Scientist: A lysine sits on a loop of ribonuclease VapC from Neisseriaceae, beside a largely nonpolar helical surface. A 65-residue minibinder is designed against that site.

Target: MKYLLDTNTISHIFKKNPIATAHLVNQPREHIAVSSVAFAEICYGLAKKPEATTLQRTAQLFFQQVQILPFNQDIAQSYGTFRAHLEKTGKNLSPLDMMIAAHADSLGLILVSNDQAFHQIDGLQVVDWTIAV

Starting binder: MSDRERLVRAFERALEREDLSREDKLSIATFANIFLGEEIEELPEEEAEELRARLRRWVERFARQ

Backbone model:
Amino acid sequence: MKYLLDTNTISHIFKKNPIATAHLVNQPREHIAVSSVAFAEICYGLAKKPEATTLQRTAQLFFQQVQILPFNQDIAQSYGTFRAHLEKTGKNLSPLDMMIAAHADSLGLILVSNDQAFHQIDGLQVVDWTIAV
Amino acid sequence: MSDRERLVRAFERALEREDLSREDKLSIATFANIFLGEEIEELPEEEAEELRARLRRWVERFARQ
Repeated sequence: MKYLLDTNTISHIFKKNPIATAHLVNQPREHIAVSSVAFAEICYGLAKKPEATTLQRTAQLFFQQVQILPFNQDIAQSYGTFRAHLEKTGKNLSPLDMMIAAHADSLGLILVSNDQAFHQIDGLQVVDWTIAV
Repeated sequence: MSDRERLVRAFERALEREDLSREDKLSIATFANIFLGEEIEELPEEEAEELRARLRRWVERFARQ
């Protein structure tokens, strides 16, 4: 595994952004991971749109082909330390964004996001799949 | 170039790579068939049938064996 995709990156792919899609399809499937936190957010978005049949099928197939990583006890403990440090240094991210960032950091994965706020996190590798290859 | 054309090219280029496994290429081809459904519906019928046939051939190419 190499990349952990944030919720917004997945949404860009589902909205058929050609740049994000090109990045995705150029990766072996074993390199692509999604936090169960981001998966939960996508599941909520899908639940709000039950009539979006093509989107539902696209999402189902996408998640069958990538690795959904559990936000387990070890990740949760790392998240606690990660969040406490960020708040102490004045960094301001939503709790869900902090969970996803901590998940990537704990596993040494590259976070895929177009949110510039993640660049303020020292040691976290971030790439933006909305920028052309 | 349209977004549809860019998407189709992105899939084609991925399927031509020598460093992706047959399983990866099958996954990519299968995803493309569902993913491009709406884009195909926007095309004139003749072009839509041609694109559907091309996407199906991608799956068939990598599903064998």

How do they meet?

Colleague: That lysine, target K16, pairs with binder E38 and E39. The binder's first helix lies along target P18, T21, A22 and V25, while its second reaches T58, L61 and F62. All structures here are computed, and each outcome is inferred from a model's rating of the interface rather than measured.

Scientist: Taking the starting binder as the baseline, what do F11L, F31Y and I34L do?

Colleague: The variant ranks far lower. In the baseline, F11 covers target T21 and V25, F31 meets T58, L61 and F62, and I34 touches R57 and L61. The model cannot place the variant reliably, and no single substitution can be blamed.

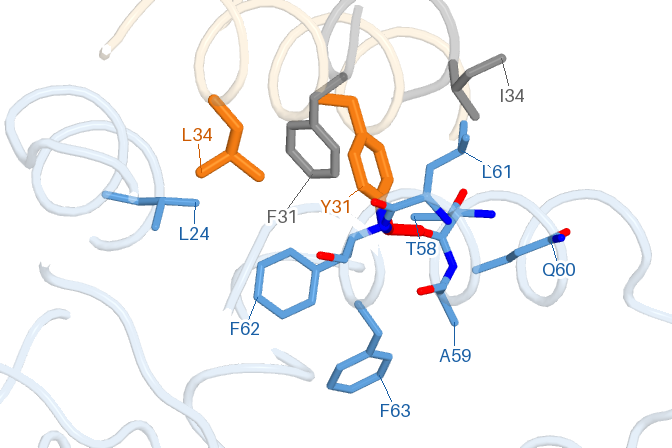
F31Y and I34L near target T58, L61 and F62, with old side chains gray, new ones orange and target residues blue. The close-ups each come from a single predicted structure, whose polar contacts are dashed; the text follows the consensus of the predictions, so the two can differ.

Scientist: And L7I with E39A?

Colleague: Predicted affinity decreases sharply, and the pose is uncertain. Alanine cannot keep E39's salt bridge to target K16, while isoleucine's earlier branch may fit poorly where L7 meets K16, P18 and T21.

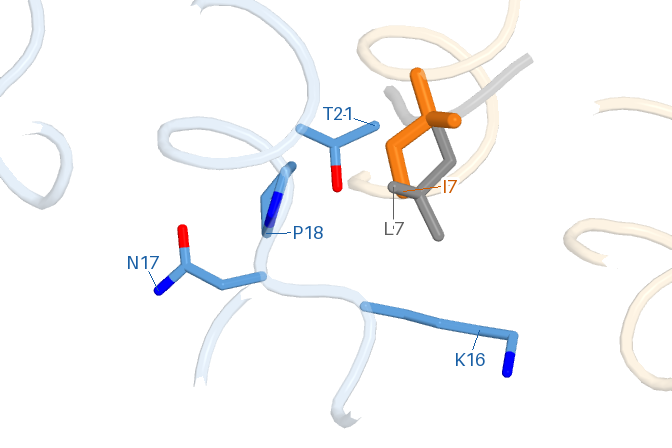
L7I beside target K16, P18 and T21.

Scientist: What about L7F, F35L and E39D?

Colleague: They rank far lower, with no dependable pose. All three original residues touch target K16, and F35 also reaches I13, T21 and T58. Aspartate keeps the charge with less reach, but its effect is inseparable from the others.

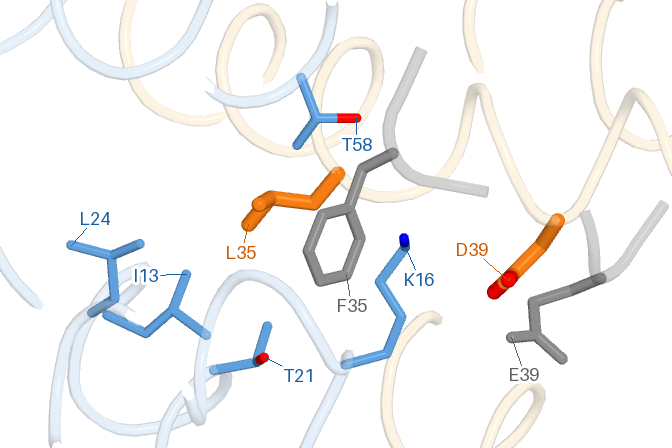
F35L and E39D near target I13, K16 and T21.

Scientist: What happens with A14G alone?

Colleague: The modelled interface deteriorates greatly. Alanine's methyl rests against target V25, which glycine only grazes, and a new salt bridge from binder E23 to target R29 does not compensate. Glycine may also loosen the first helix.

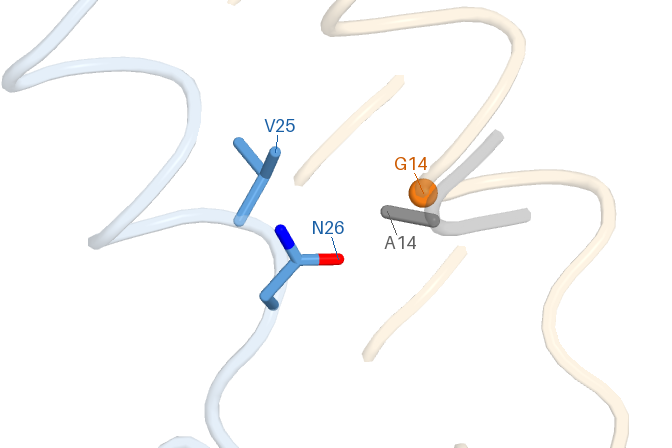
A14G opposite target V25 and N26.

Scientist: And F11M?

Colleague: It is far inferior by the score and has no reliable placement. Methionine is nonpolar too, so the broad, rigid ring may be what suits target T21 and V25.

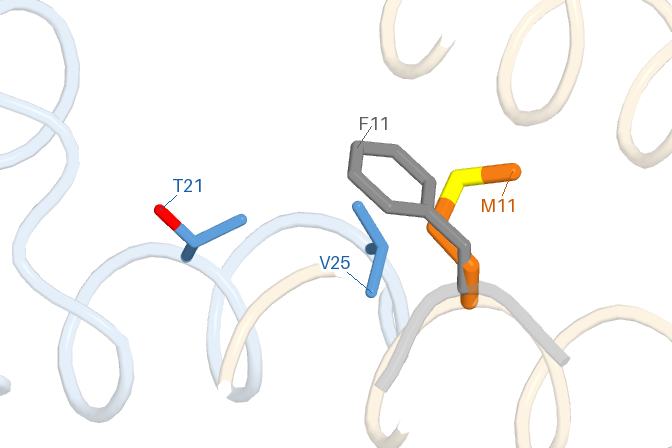
F11M overlaid on the baseline pose beside target T21 and V25.

Scientist: How do T30N and F35E fare?

Colleague: That variant ranks lower. N30 nearly loses T30's contact with target L61. E35 keeps the backbone hydrogen bond and packing with K16, but gives up I13, T21 and T58. A carboxylate probably suits that partly nonpolar patch poorly, though N30 may contribute.

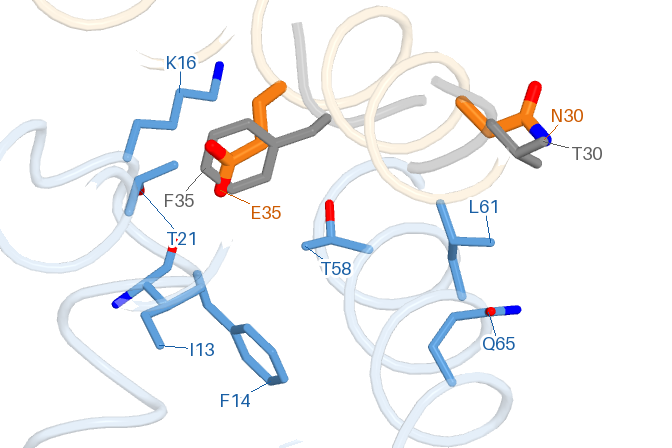
F35E and T30N near target I13, K16 and L61.

Scientist: What of L7H, F11Y and A14Y?

Colleague: Predicted affinity decreases steeply. These substitutions put polar groups and extra bulk on the face that covers target P18, T21 and V25. Crowding is plausible, but there is no trustworthy pose to show it.

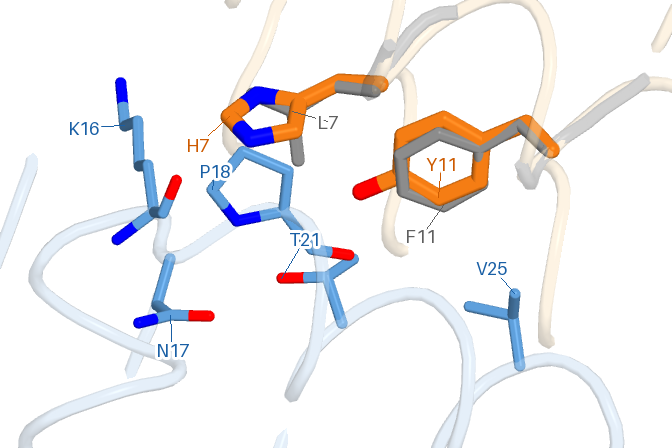
L7H and F11Y overlaid on the baseline pose near target P18, T21 and V25.

Scientist: Suppose L7I is paired with T30V.

Colleague: The pair ranks far lower, with no settled pose. Valine resembles the threonine that touches target L61. Both variants carrying L7I fare badly, which casts suspicion on it without isolating it.

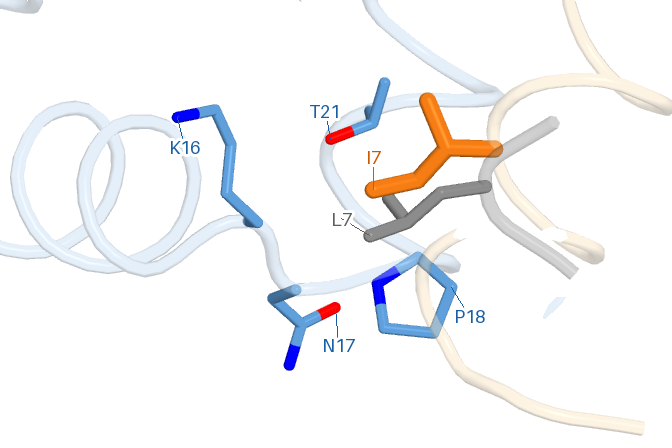
L7I next to target K16, N17, P18 and T21.

Scientist: What does E38M do?

Colleague: The modelled interface deteriorates severely. E38 forms a salt bridge with target K16 and lies against T54. The variant's pose is uncertain, but methionine is uncharged, so the lost pairing is a likely cause.

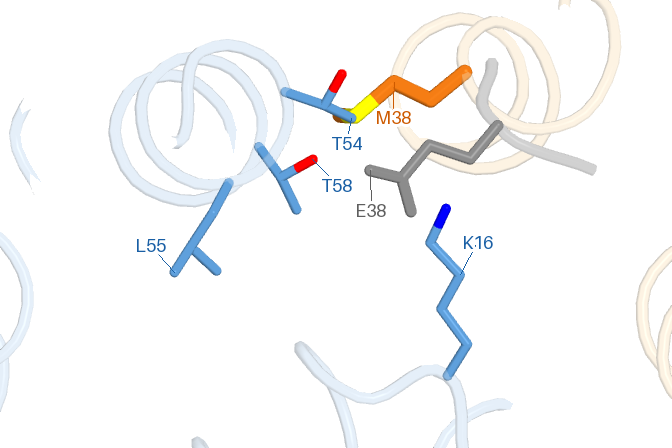
E38M overlaid on the baseline pose near target K16 and T54.

Scientist: And D3Q with S27A?

Colleague: This variant ranks higher and becomes the baseline. Q3 keeps the contact with target P18 and adds a hydrogen bond to K16's backbone. A27 only brushes target R29 and Q65, which serine packed against, and binder R17 and T30 also lose contacts. The new bond, or alanine's preference for helices, might explain the gain.

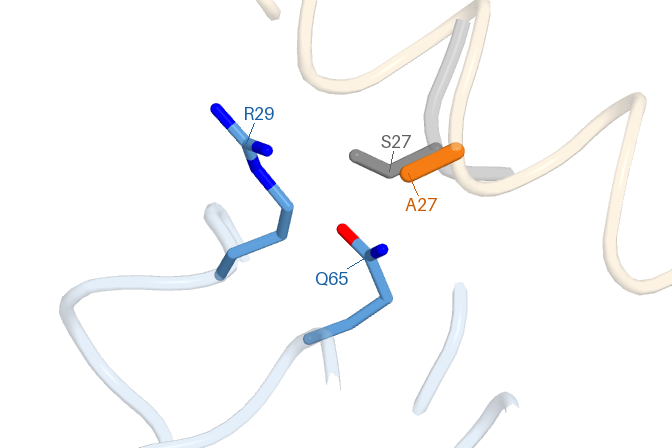
S27A beside target R29 and Q65.

Scientist: What follows from I28T?

Colleague: Predicted affinity increases, so T28 is carried forward. Threonine keeps isoleucine's contact with target V25, and its hydroxyl adds a hydrogen bond to R29. Binder D24 loses a salt bridge to that arginine, while T30 regains target L61. A small, branched, partly polar residue seems to suit this spot.

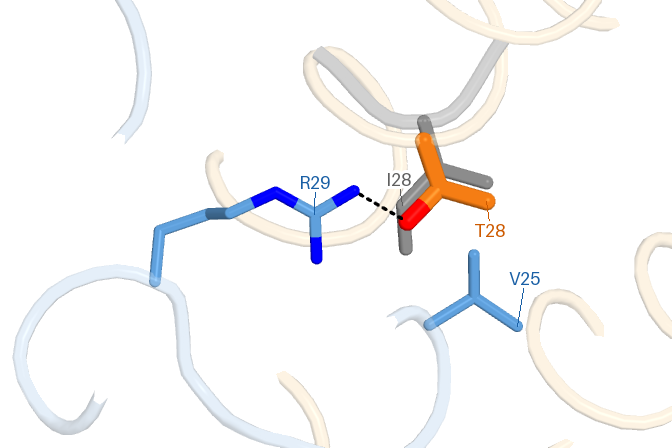
I28T near target V25 and R29.

Scientist: How about L20F, A27V and I34F?

Colleague: Together they are far inferior by the score. F20 adds target Q27 to its neighbours, F34 keeps R57 and L61, and V27 touches Q65 but loses R29. Binder D24 ends up near target E30, a like charge, and binder T30 and F31 lose packing. The added bulk may shift the second helix.

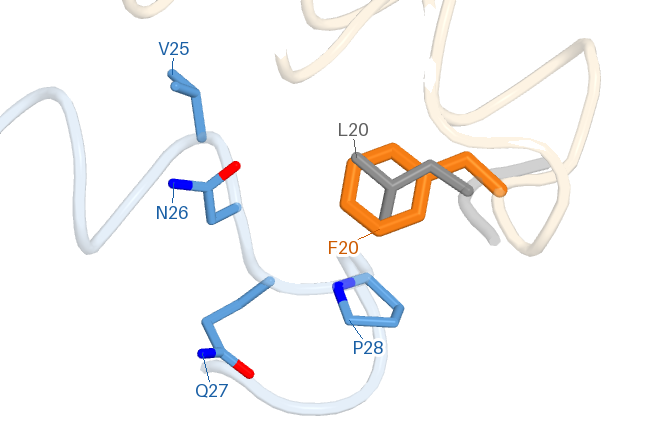
L20F beside target N26, Q27 and P28.

Scientist: And D24I, F35P and E39Y?

Colleague: The variant ranks far lower and cannot be placed with confidence. It removes the acids facing target R29 and K16. Proline also lacks the amide hydrogen a helix needs, so it may distort the backbone beside K16.

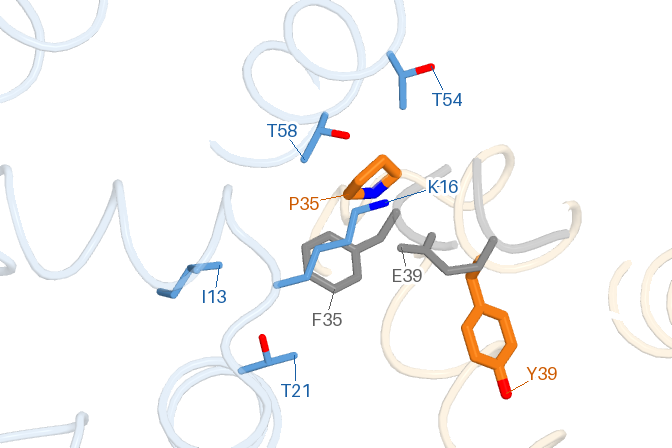
F35P and E39Y overlaid on the baseline pose near target I13, K16 and T54.

Scientist: What does T28Q bring?

Colleague: A large decrease in predicted affinity, with no credible pose. Glutamine can form hydrogen bonds, but it is longer and lacks the compact branching of threonine or isoleucine, which may be what fits against target V25.

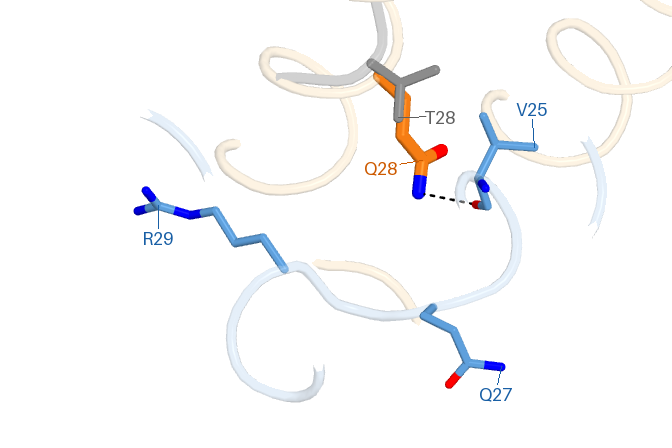
T28Q near target V25, Q27 and R29.

Scientist: What about A27F, F31L and F35M?

Colleague: The modelled interface improves, making this the baseline. F27 spreads across target L24, R29, L61, F62 and Q65, far beyond alanine's reach. L31 retains only L61, while M35 keeps I13 and K16, including the backbone bond. Binder D24 regains its salt bridge to R29 as T28 loses its hydrogen bond there. Perhaps shrinking position 31 makes room for a ring one turn away, but no substitution earns the credit alone.

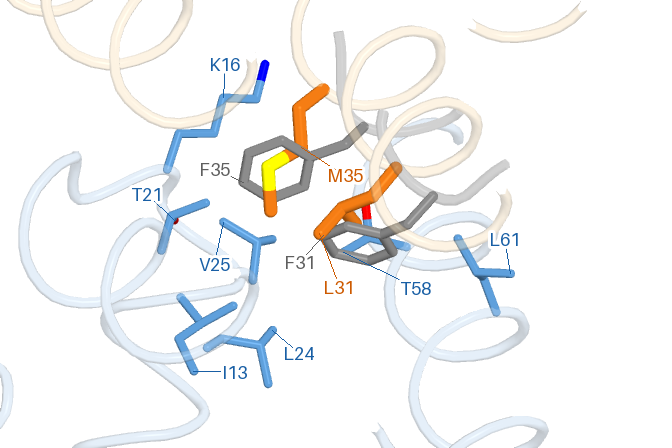
F35M and F31L near target I13, K16 and L61.

Scientist: And Q3I with D24W?

Colleague: That pair is inferior by the score. I3 scarcely reaches target P18, where Q3 packed. W24 lies against target L24, R29, Q65 and V66 and bonds to Q27's backbone, but gives up aspartate's salt bridge and hydrogen bond to R29. The wider packing apparently does not offset the losses.

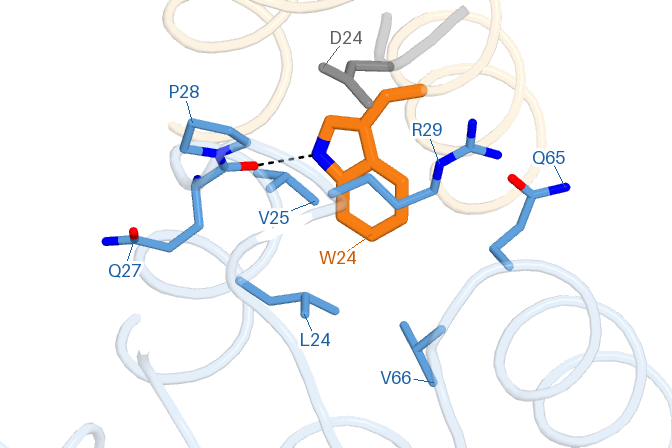
D24W among target L24, R29, Q65 and V66.

Scientist: What do R17Q and T30V do?

Colleague: The ranking is essentially unchanged, and the baseline stays. Q17 keeps arginine's hydrogen bond to target N26, though not its packing, and V30 touches L61 as threonine does. This tolerance makes L7I more suspect in its earlier pairing with T30V, although the baseline has since changed.

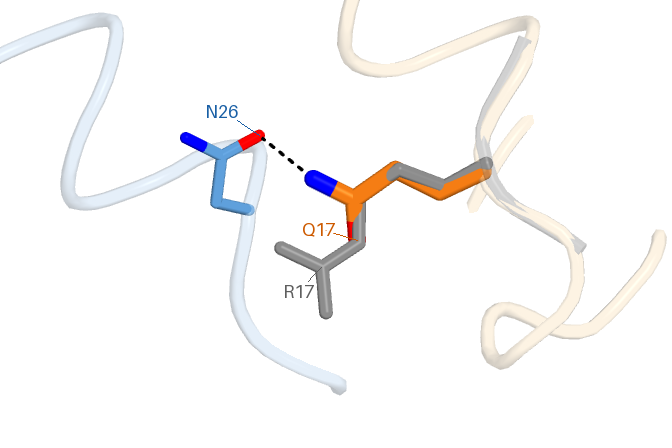
R17Q beside target N26.

Scientist: Which design is best overall?

Colleague: The one carrying D3Q, S27F, I28T, F31L and F35M relative to the start. It ranks far higher than the starting binder, with a confidently predicted interface.

Final binder: MSQRERLVRAFERALEREDLSREDKLFTATLANIMLGEEIEELPEEEAEELRARLRRWVERFARQ

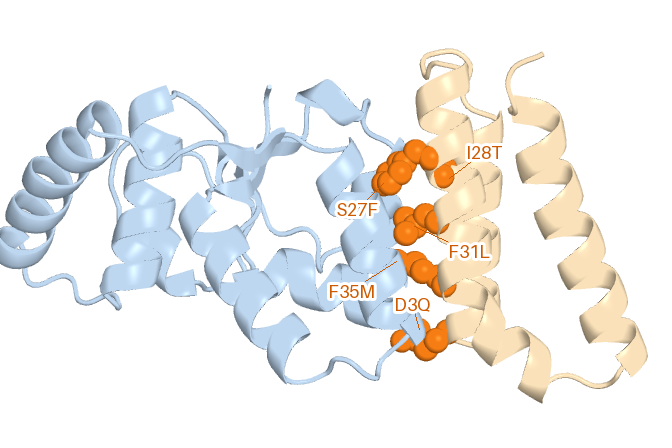
The final complex, with the target pale blue, the binder pale orange and side chains differing from the start as orange spheres.

Scientist: So what does this target want from a binder?

Colleague: The predictions favor nonpolar residues along target P18, T21 and V25, with binder F11 and A14 best supported and L7 probably important. They favor acids at binder 38 and 39 facing target K16, with clearer evidence for E38, and D24 facing target R29.

On the binder's second helix, they favor compact T28 against target V25, and an aromatic F27 reaching target L61 and F62 in combination with L31 and M35. Binder positions 17 and 30 appear to accept substitutes that keep their contacts with target N26 and L61.

They argue against glycine at binder 14, methionine at 11 or 38, and glutamine at 28. From combined substitutions only, they also discourage glutamate or proline at 35 and bulky replacements for D24.